Scientist: The target is a dienelactone hydrolase domain-containing protein from Monosporascus: MHNLTTKGTLRDMLWKLYYALRAVPGFALFGFFNRFGAAWPRVHSYFAALRSAPESSRLPVGVVGFCWGGLYAVKLAADGKGGRGLVDAAFTAHPQPLTLPEDVAGVVKPTAVAIGSRDWAIGLGGIETIKKAFVKRGGEGVQCELVLYEGAGHGFAVRYDPGNDKLAEQAEAAENQAAAWFDRWFAAAQP

The starting minibinder is: MTRLRRLRLGSADRPNSSSPLDGDGDLEVAVLVPAEEADAVRALLLEAAREAFPGEPFRAEIDRR

Predicted starting complex, target first:
Amino acid sequence: MHNLTTKGTLRDMLWKLYYALRAVPGFALFGFFNRFGAAWPRVHSYFAALRSAPESSRLPVGVVGFCWGGLYAVKLAADGKGGRGLVDAAFTAHPQPLTLPEDVAGVVKPTAVAIGSRDWAIGLGGIETIKKAFVKRGGEGVQCELVLYEGAGHGFAVRYDPGNDKLAEQAEAAENQAAAWFDRWFAAAQP
Amino acid sequence: MTRLRRLRLGSADRPNSSSPLDGDGDLEVAVLVPAEEADAVRALLLEAAREAFPGEPFRAEIDRR
């Protein structure tokens, strides 16, 4: 039991330390941002592969991000300034976490957002910041949209066990918002 | 002539959405594709997903709208 066992033991100790630190509220935010850094290159390479593959390189491509995926969606919408980029349009529901206005201020592709009025992750201040950033993007030629879903909380657009007809209708409405957004901008991206 | 389809690639499992601190979001791709090419592009989406995210379950569905 030499270097391999010692290296395995060290790795186990680091995992134990990591789990212990997750009990601290500030460490949970650190773990989230570290996860983004690990996943972003893979997300980027996936969409780059679609843009380069002969089967799909000419086709309109969009991204939908939910919760955590919303950060990737806005990052993809900001990628490829001055060129075709990796996506033609982006939609996100209840995105989080965002660094506002920075994460949305740089989008160069049509970007639509669905947020619930009770979304604790964004809040009313965050919603207003996104709206202001989107007005500015629109004035610079990038069409953006935020739709506020009154009474909806975080995660409303993904399928939870619905006990509330209004929330089920709002989840369907957000899905329809996404579909309409892509119908509009995929048509514009075709020759 | 050719009807257009949207292909959606997403997690094969339901998203975990109970806490933002757990990073339980989801990411989907949508591609507008002629109907006769939809199966080939669907296979490409799945293969690219397996390459980029090895070991993750994915499904790709053809949106018939």
């Amino acid at each position: 039991m030499h270097n391999l066992t010692t290296k395995g033991t060290l790795r186990d100790m680091l995992w134990k330390l990591y789990y212990a630190l997750r009990a601290v509220p500030g460490f949970a935010l650190f773990g989230f941002f570290n996860r983004f850094g690990a996943a972003w290159p893979r997300v980027h390479s996936y969409f780059a592969a679609l843009r380069s593959a002969p089967e799909s390189s000419r086709l309109p491509v969009g991204v939908v991000g939910f919760c955590w995926g919303g950060l990737y969606a806005v990052k993809l919408a900001a990628d490829g300034k001055g060129g075709r980029g990796l996506v033609d349009a982006a939609f996100t529901a209840h995105p989080q976490p965002l660094t506002l206005p920075e994460d949305v201020a740089g989008v160069v592709k049509p970007t639509a957002v669905a947020i619930g009025s009770r979304d604790w992750a964004i809040g009313l201040g965050g919603i207003e910041t996104i709206k202001k950033a989107f007005v500015k993007r629109g004035g610079e030629g990038v069409q953006c949209e935020l739709v506020l879903y009154e009474g909806a909380g975080h995660g409303f657009a993904v399928r939870y066990d619905p006990g509330n007809d209004k929330l089920a209708e709002q989840a369907e409405a957000a899905e329809n918002q996404a579909a309409a957004w892509f119908d509009r901008w995929f048509a514009a991206a075709q020759p | 002539m050719t009807r257009l389809r949207r292909l959606r690639l997403g997690s094969a499992d339901r998203p975990n959405s109970s806490s933002p601190l757990d990073g339980d979001g989801d990411l989907e791709v949508a591609v507008l594709v002629p109907a006769e090419e939809a199966d080939a592009v669907r296979a490409l989406l799945l293969e690219a997903a397996r390459e980029a995210f090895p070991g993750e379950p994915f499904r790709a569905e053809i949106d018939r709208r």

Colleague: The structures and binding effects are all computed, not measured, and may be mistaken.

Scientist: Do the binder mutations E28R and A48L cost us any binding?

Colleague: No, they gain predicted binding, and this variant becomes the template. In the first helix, Ala48 meets only the target's Tyr46, while leucine also reaches Ala49 and Leu50. Binder strand position 28 keeps its backbone hydrogen bond to target Val64 and its contact with Phe66. Fuller hydrophobic packing may explain the gain, but the mutations come together and the binder also shifts.

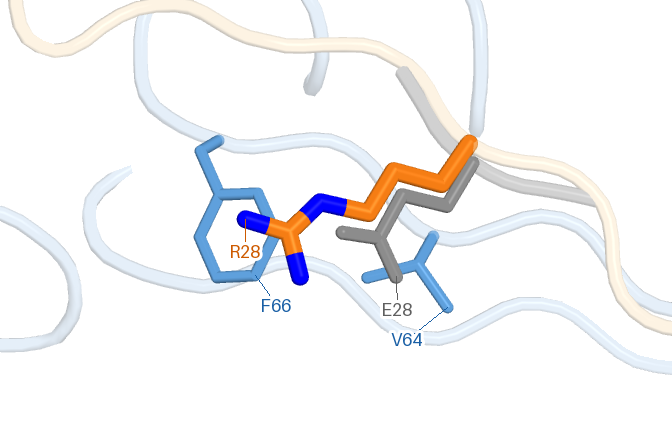
E28R beside target Val64 and Phe66, with the old side chain gray, the new one orange and target residues blue. Here and below, any dashes link polar atoms that lie close in one sampled model; a bond that most other predictions lack is treated as absent in the text.

Scientist: So if I introduce D22T, G23K and D24S, does binding go down?

Colleague: No, the prediction holds steady, and the template stays. The binder's loop loses the Asp24 salt bridge to target Arg159, while Lys23 and Ser24 only graze the target's Trp68 and Tyr72. That bridge seems dispensable.

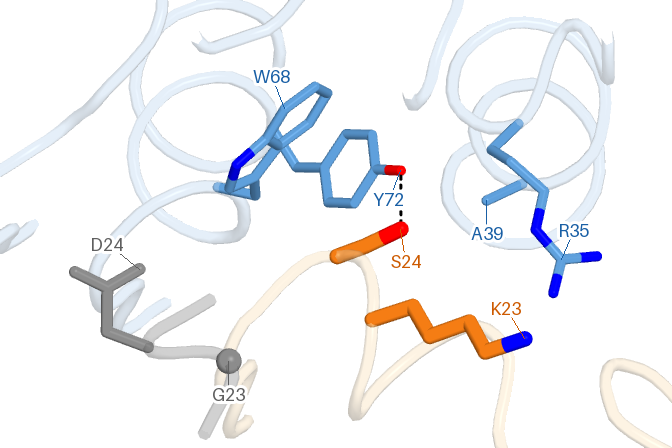
D24S and G23K with target Arg35, Ala39, Trp68 and Tyr72, the old binder overlaid on the new pose.

Scientist: Is the E37N, E56D variant worse at binding than the template?

Colleague: No, it is predicted to be equivalent, so we keep the template. Asn37 gives up the helix's salt bridge to target Arg58, apparently another optional charge pair. Loop position 56 has no lasting contact either way.

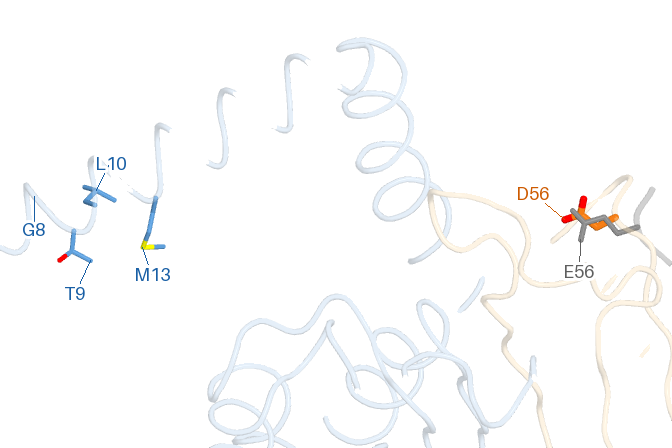
E56D with target Gly8, Thr9, Leu10 and Met13.

Scientist: Do R6K, L21M and R65Q cost us anything?

Colleague: No cost is predicted, and the template is unchanged. The first strand loses the Arg6 salt bridge to target Asp183, and the binder's tail loses faint contacts with Ala179 and Asp183. Loop position 21 remains unengaged.

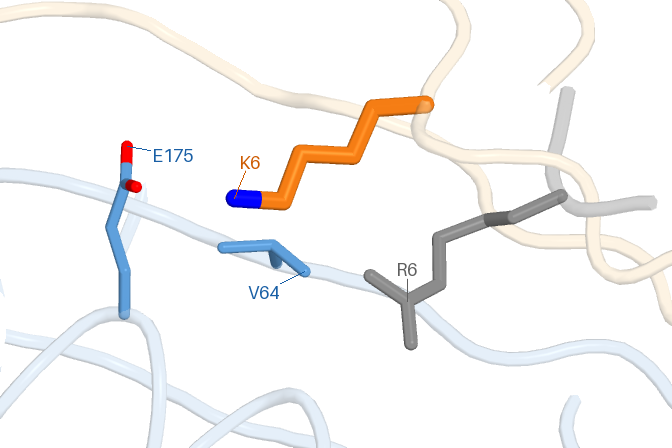
R6K with target Val64 and Glu175, the old binder overlaid on the new pose.

Scientist: If I introduce P15R, G23W and F53R, does binding drop?

Colleague: Yes, predicted binding drops, so we discard them. The binder's Phe53 rests against target Arg42 and Val43; arginine replaces that packing with a positive charge near Arg42, a plausible cause. Elsewhere in the loops, Trp23 just brushes target Arg35 and Trp68, and position 15 stays unengaged.

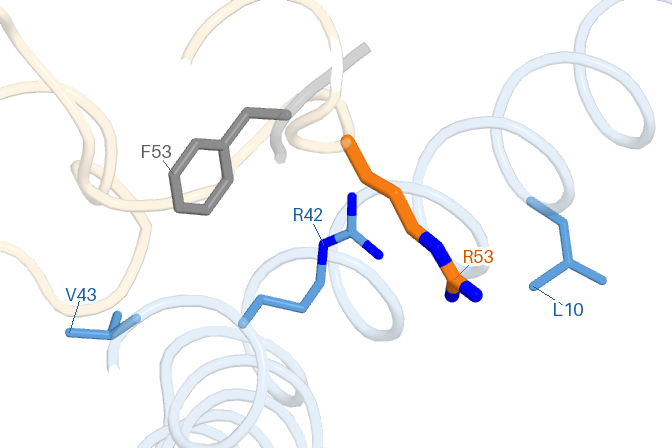
F53R with target Leu10, Arg42 and Val43.

Scientist: Is the L21T, D24S, D26Q variant worse than the template?

Colleague: No, it is modelled as equivalent and isn't carried forward. Binder Gln26 preserves the strand's backbone bond and packing with target Phe66. Ser24 again sheds the bridge to target Arg159, and Thr21 finds no partner.

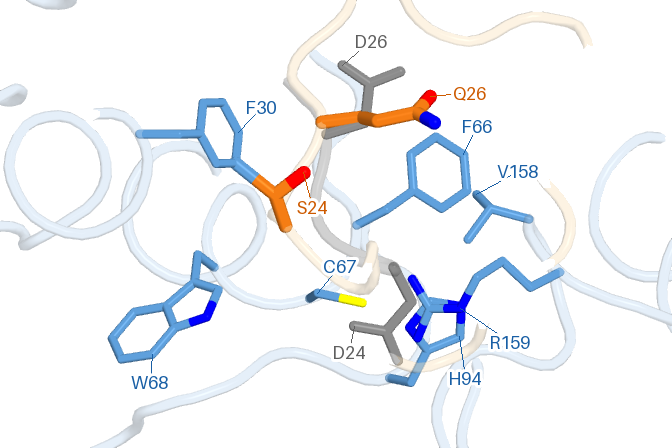
D26Q and D24S near target Phe66, Trp68 and Arg159.

Scientist: Do S19V and L32D cost us binding?

Colleague: No, predicted binding improves, making this the template. Binder Asp32 keeps the backbone bond to target Pro60 and contact with Phe186, but loses leucine's packing against Pro60 and Gln190. Loop residue Val19 only skims target Val158 and Arg159. Neither clearly explains the gain, though the binder resettles, bringing its Arg6 and Ala30 against target Phe182.

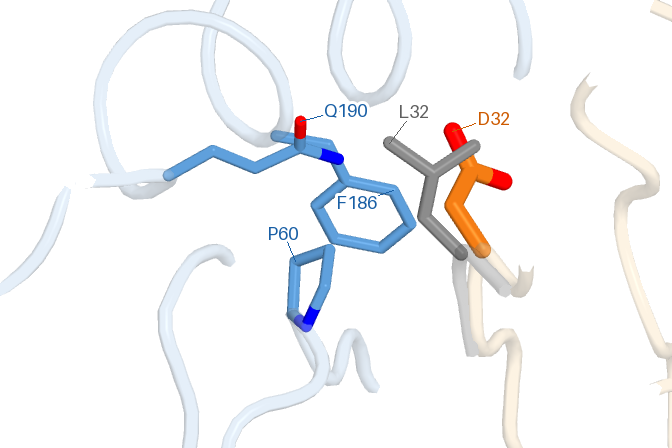
L32D with target Pro60, Phe186 and Gln190.

Scientist: So with P34G and R65M, does binding go down?

Colleague: Yes, it is expected to fall, so the template stands. In this template, binder Arg65 forms a salt bridge with target Asp183; methionine lies against Ala179 instead, and the binder's Arg6 also loses Asp183. Gly34 gives up a light touch on target Leu59 and may loosen the strand's end. Either mutation could be responsible.

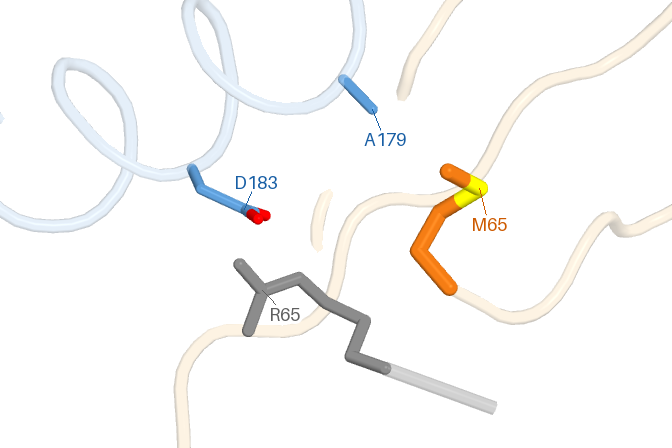
R65M with target Ala179 and Asp183.

Scientist: Is the D22L, A30L, R50E variant a worse binder?

Colleague: No, it is predicted to be better and becomes the template. Binder Leu30 retains alanine's backbone bond to target Gly62 and contacts with Phe182 and Phe186, and adds packing against Gly62 and Val64. Filling that hydrophobic space is the likeliest benefit, though it isn't tested alone. Leu22 merely grazes target Ala28, and helix position 50 makes no lasting contact.

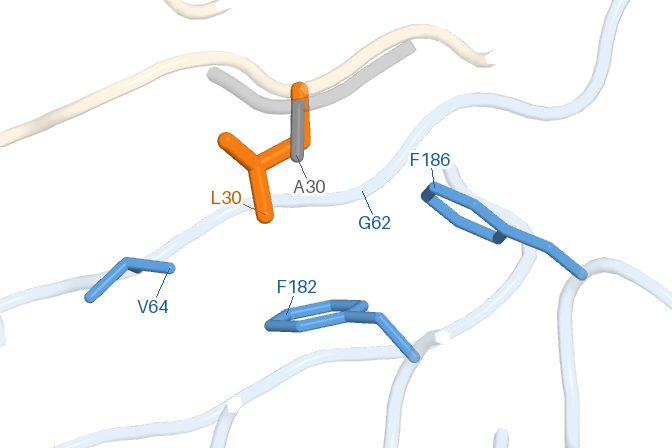
A30L with target Gly62, Val64, Phe182 and Phe186.

Scientist: Do G10A and V29A cost us anything?

Colleague: No, binding holds in the prediction, and we keep the template. Shrinking the binder's strand residue Val29 loses target Tyr46 but retains Phe47. Position 10 remains without a partner.

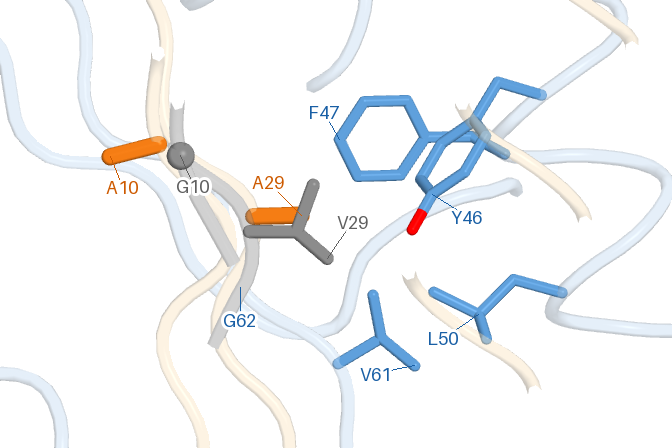
V29A and G10A near target Tyr46, Phe47 and Leu50.

Scientist: If I introduce D26Y and L45F, does binding go down?

Colleague: Yes, predicted binding falls sharply, so both are dropped. Binder Tyr26 keeps target Phe66 and adds Cys67, while Phe45 retains the helix's contacts with Tyr46 and Leu50. Farther away, binder Leu9 loses target Tyr46, and binder Asp32 loses its backbone bond to Pro60 and nears the like-charged Asp183. The added bulk may disturb the strand pairing, but I can't say which ring matters.

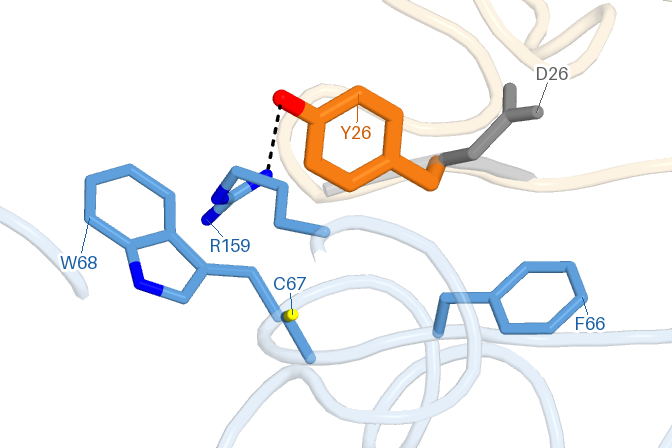
D26Y with target Phe66, Cys67, Trp68 and Arg159.

Scientist: Is the L22M, A52W variant worse than the template?

Colleague: No, it is computed to be equivalent, so the template stays. At the helix's end, Trp52 keeps target Tyr46 and adds Ser45, but lacks alanine's backbone bond to Arg42, perhaps an even trade. Met22 loses the faint contact with target Ala28.

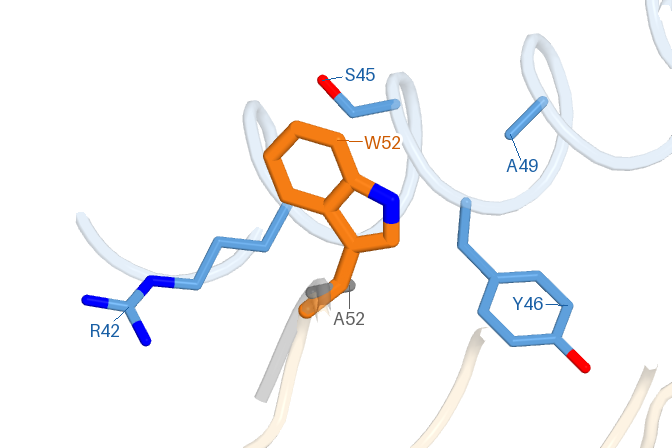
A52W with target Arg42, Ser45, Tyr46 and Ala49.

Scientist: Do T2E, L9V and L44R cost us binding?

Colleague: Yes, a loss is predicted, and we discard them. Binder Arg44 gains a salt bridge to target Glu55 but gives up leucine's contact with Ala53. The shorter Val9 scarcely reaches target Tyr46, and Glu2 finds no partner. The new charge pair may not repay the lost hydrophobic packing.

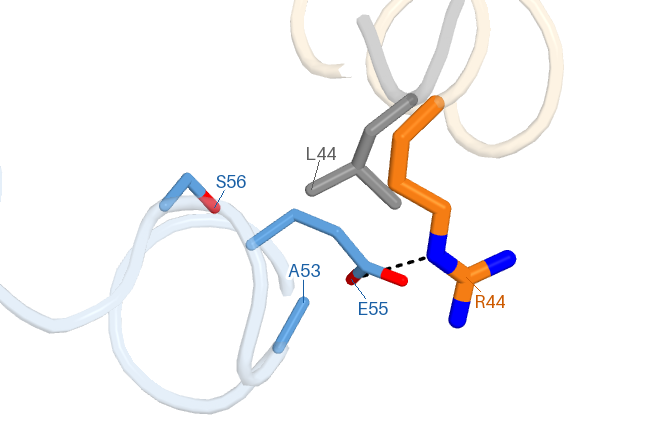
L44R with target Ala53, Glu55 and Ser56.

Scientist: So with V19L, P34E and F53E, does binding drop?

Colleague: Yes, steeply in the prediction, so the template remains. Binder Glu53 loses target Val43 and hardly meets Arg42, despite their opposite charges. Both charged replacements appear in weaker variants, suggesting that phenylalanine's packing matters. However, Glu34 also loses light contacts with target Arg58 and Leu59, and binder Arg6 leaves Phe182 and Phe186. Position 19 stays unengaged.

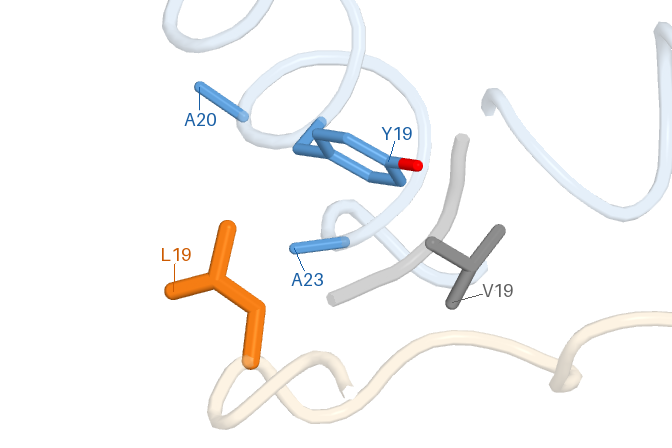
V19L with target Tyr19, Ala20 and Ala23, the old binder overlaid on the new pose.

Scientist: Is the G10A, V29A, D39E variant worse than the template?

Colleague: No, predicted binding is equivalent, and the template stays. Binder Ala29 again keeps target Phe47 while losing Tyr46, and neither Ala10 nor the helix's Glu39 makes lasting contact.

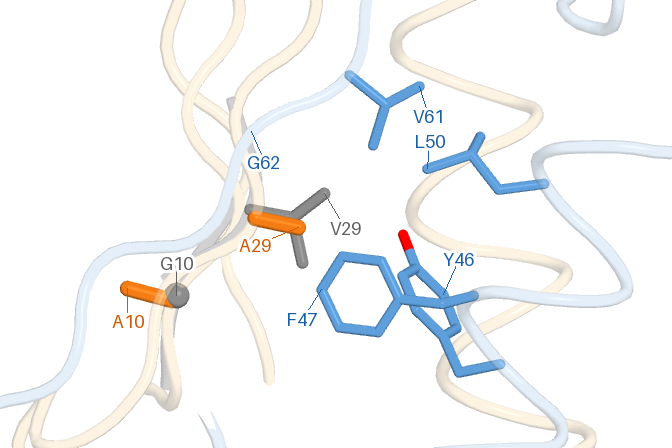
V29A and G10A with target Tyr46, Phe47, Val61 and Gly62.

Scientist: Which design is best overall?

Colleague: The one carrying S19V, D22L, E28R, A30L, L32D, A48L and R50E, predicted to bind far better than the start: MTRLRRLRLGSADRPNSSVPLLGDGDLRVLVDVPAEEADAVRALLLELAEEAFPGEPFRAEIDRR

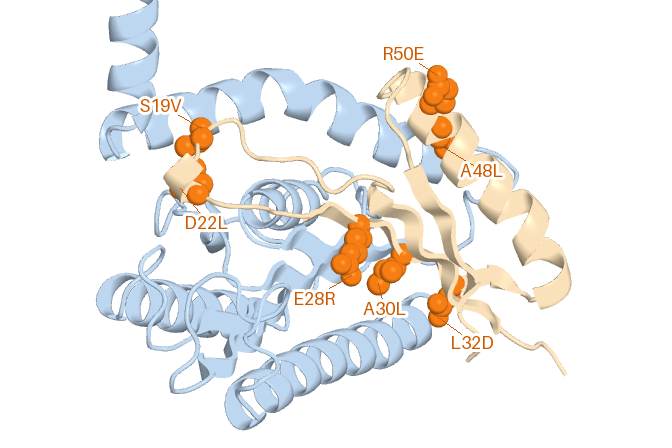
The final complex, target pale blue and binder pale orange, with side chains that differ from the start as orange spheres.

Scientist: What does this target want from a binder?

Colleague: The predictions favor strand pairing, with the backbone of binder positions 26, 28, 30 and 32 bonded to target Phe66, Val64, Gly62 and Pro60. Hydrophobic side chains surround that pairing: binder Leu27 against target Val43, Val63 and Tyr72, Leu30 against Phe182 and Phe186, and Val31, Val33 and Val41 against Leu59. Leucines at binder positions 9, 44, 45 and 48 cover the target from Tyr46 to Ala53, and binder Phe53 covers Arg42 and Val43.

The binder's salt bridges from Asp24 and Glu37 look optional, while those to target Asp183 give mixed evidence. The predictions argue against charge at binder position 53, paired aromatics at 26 and 45, and trimming Leu9 while charging Leu44. Replacing Pro34 also looks risky, though all these warnings rest on combined mutations.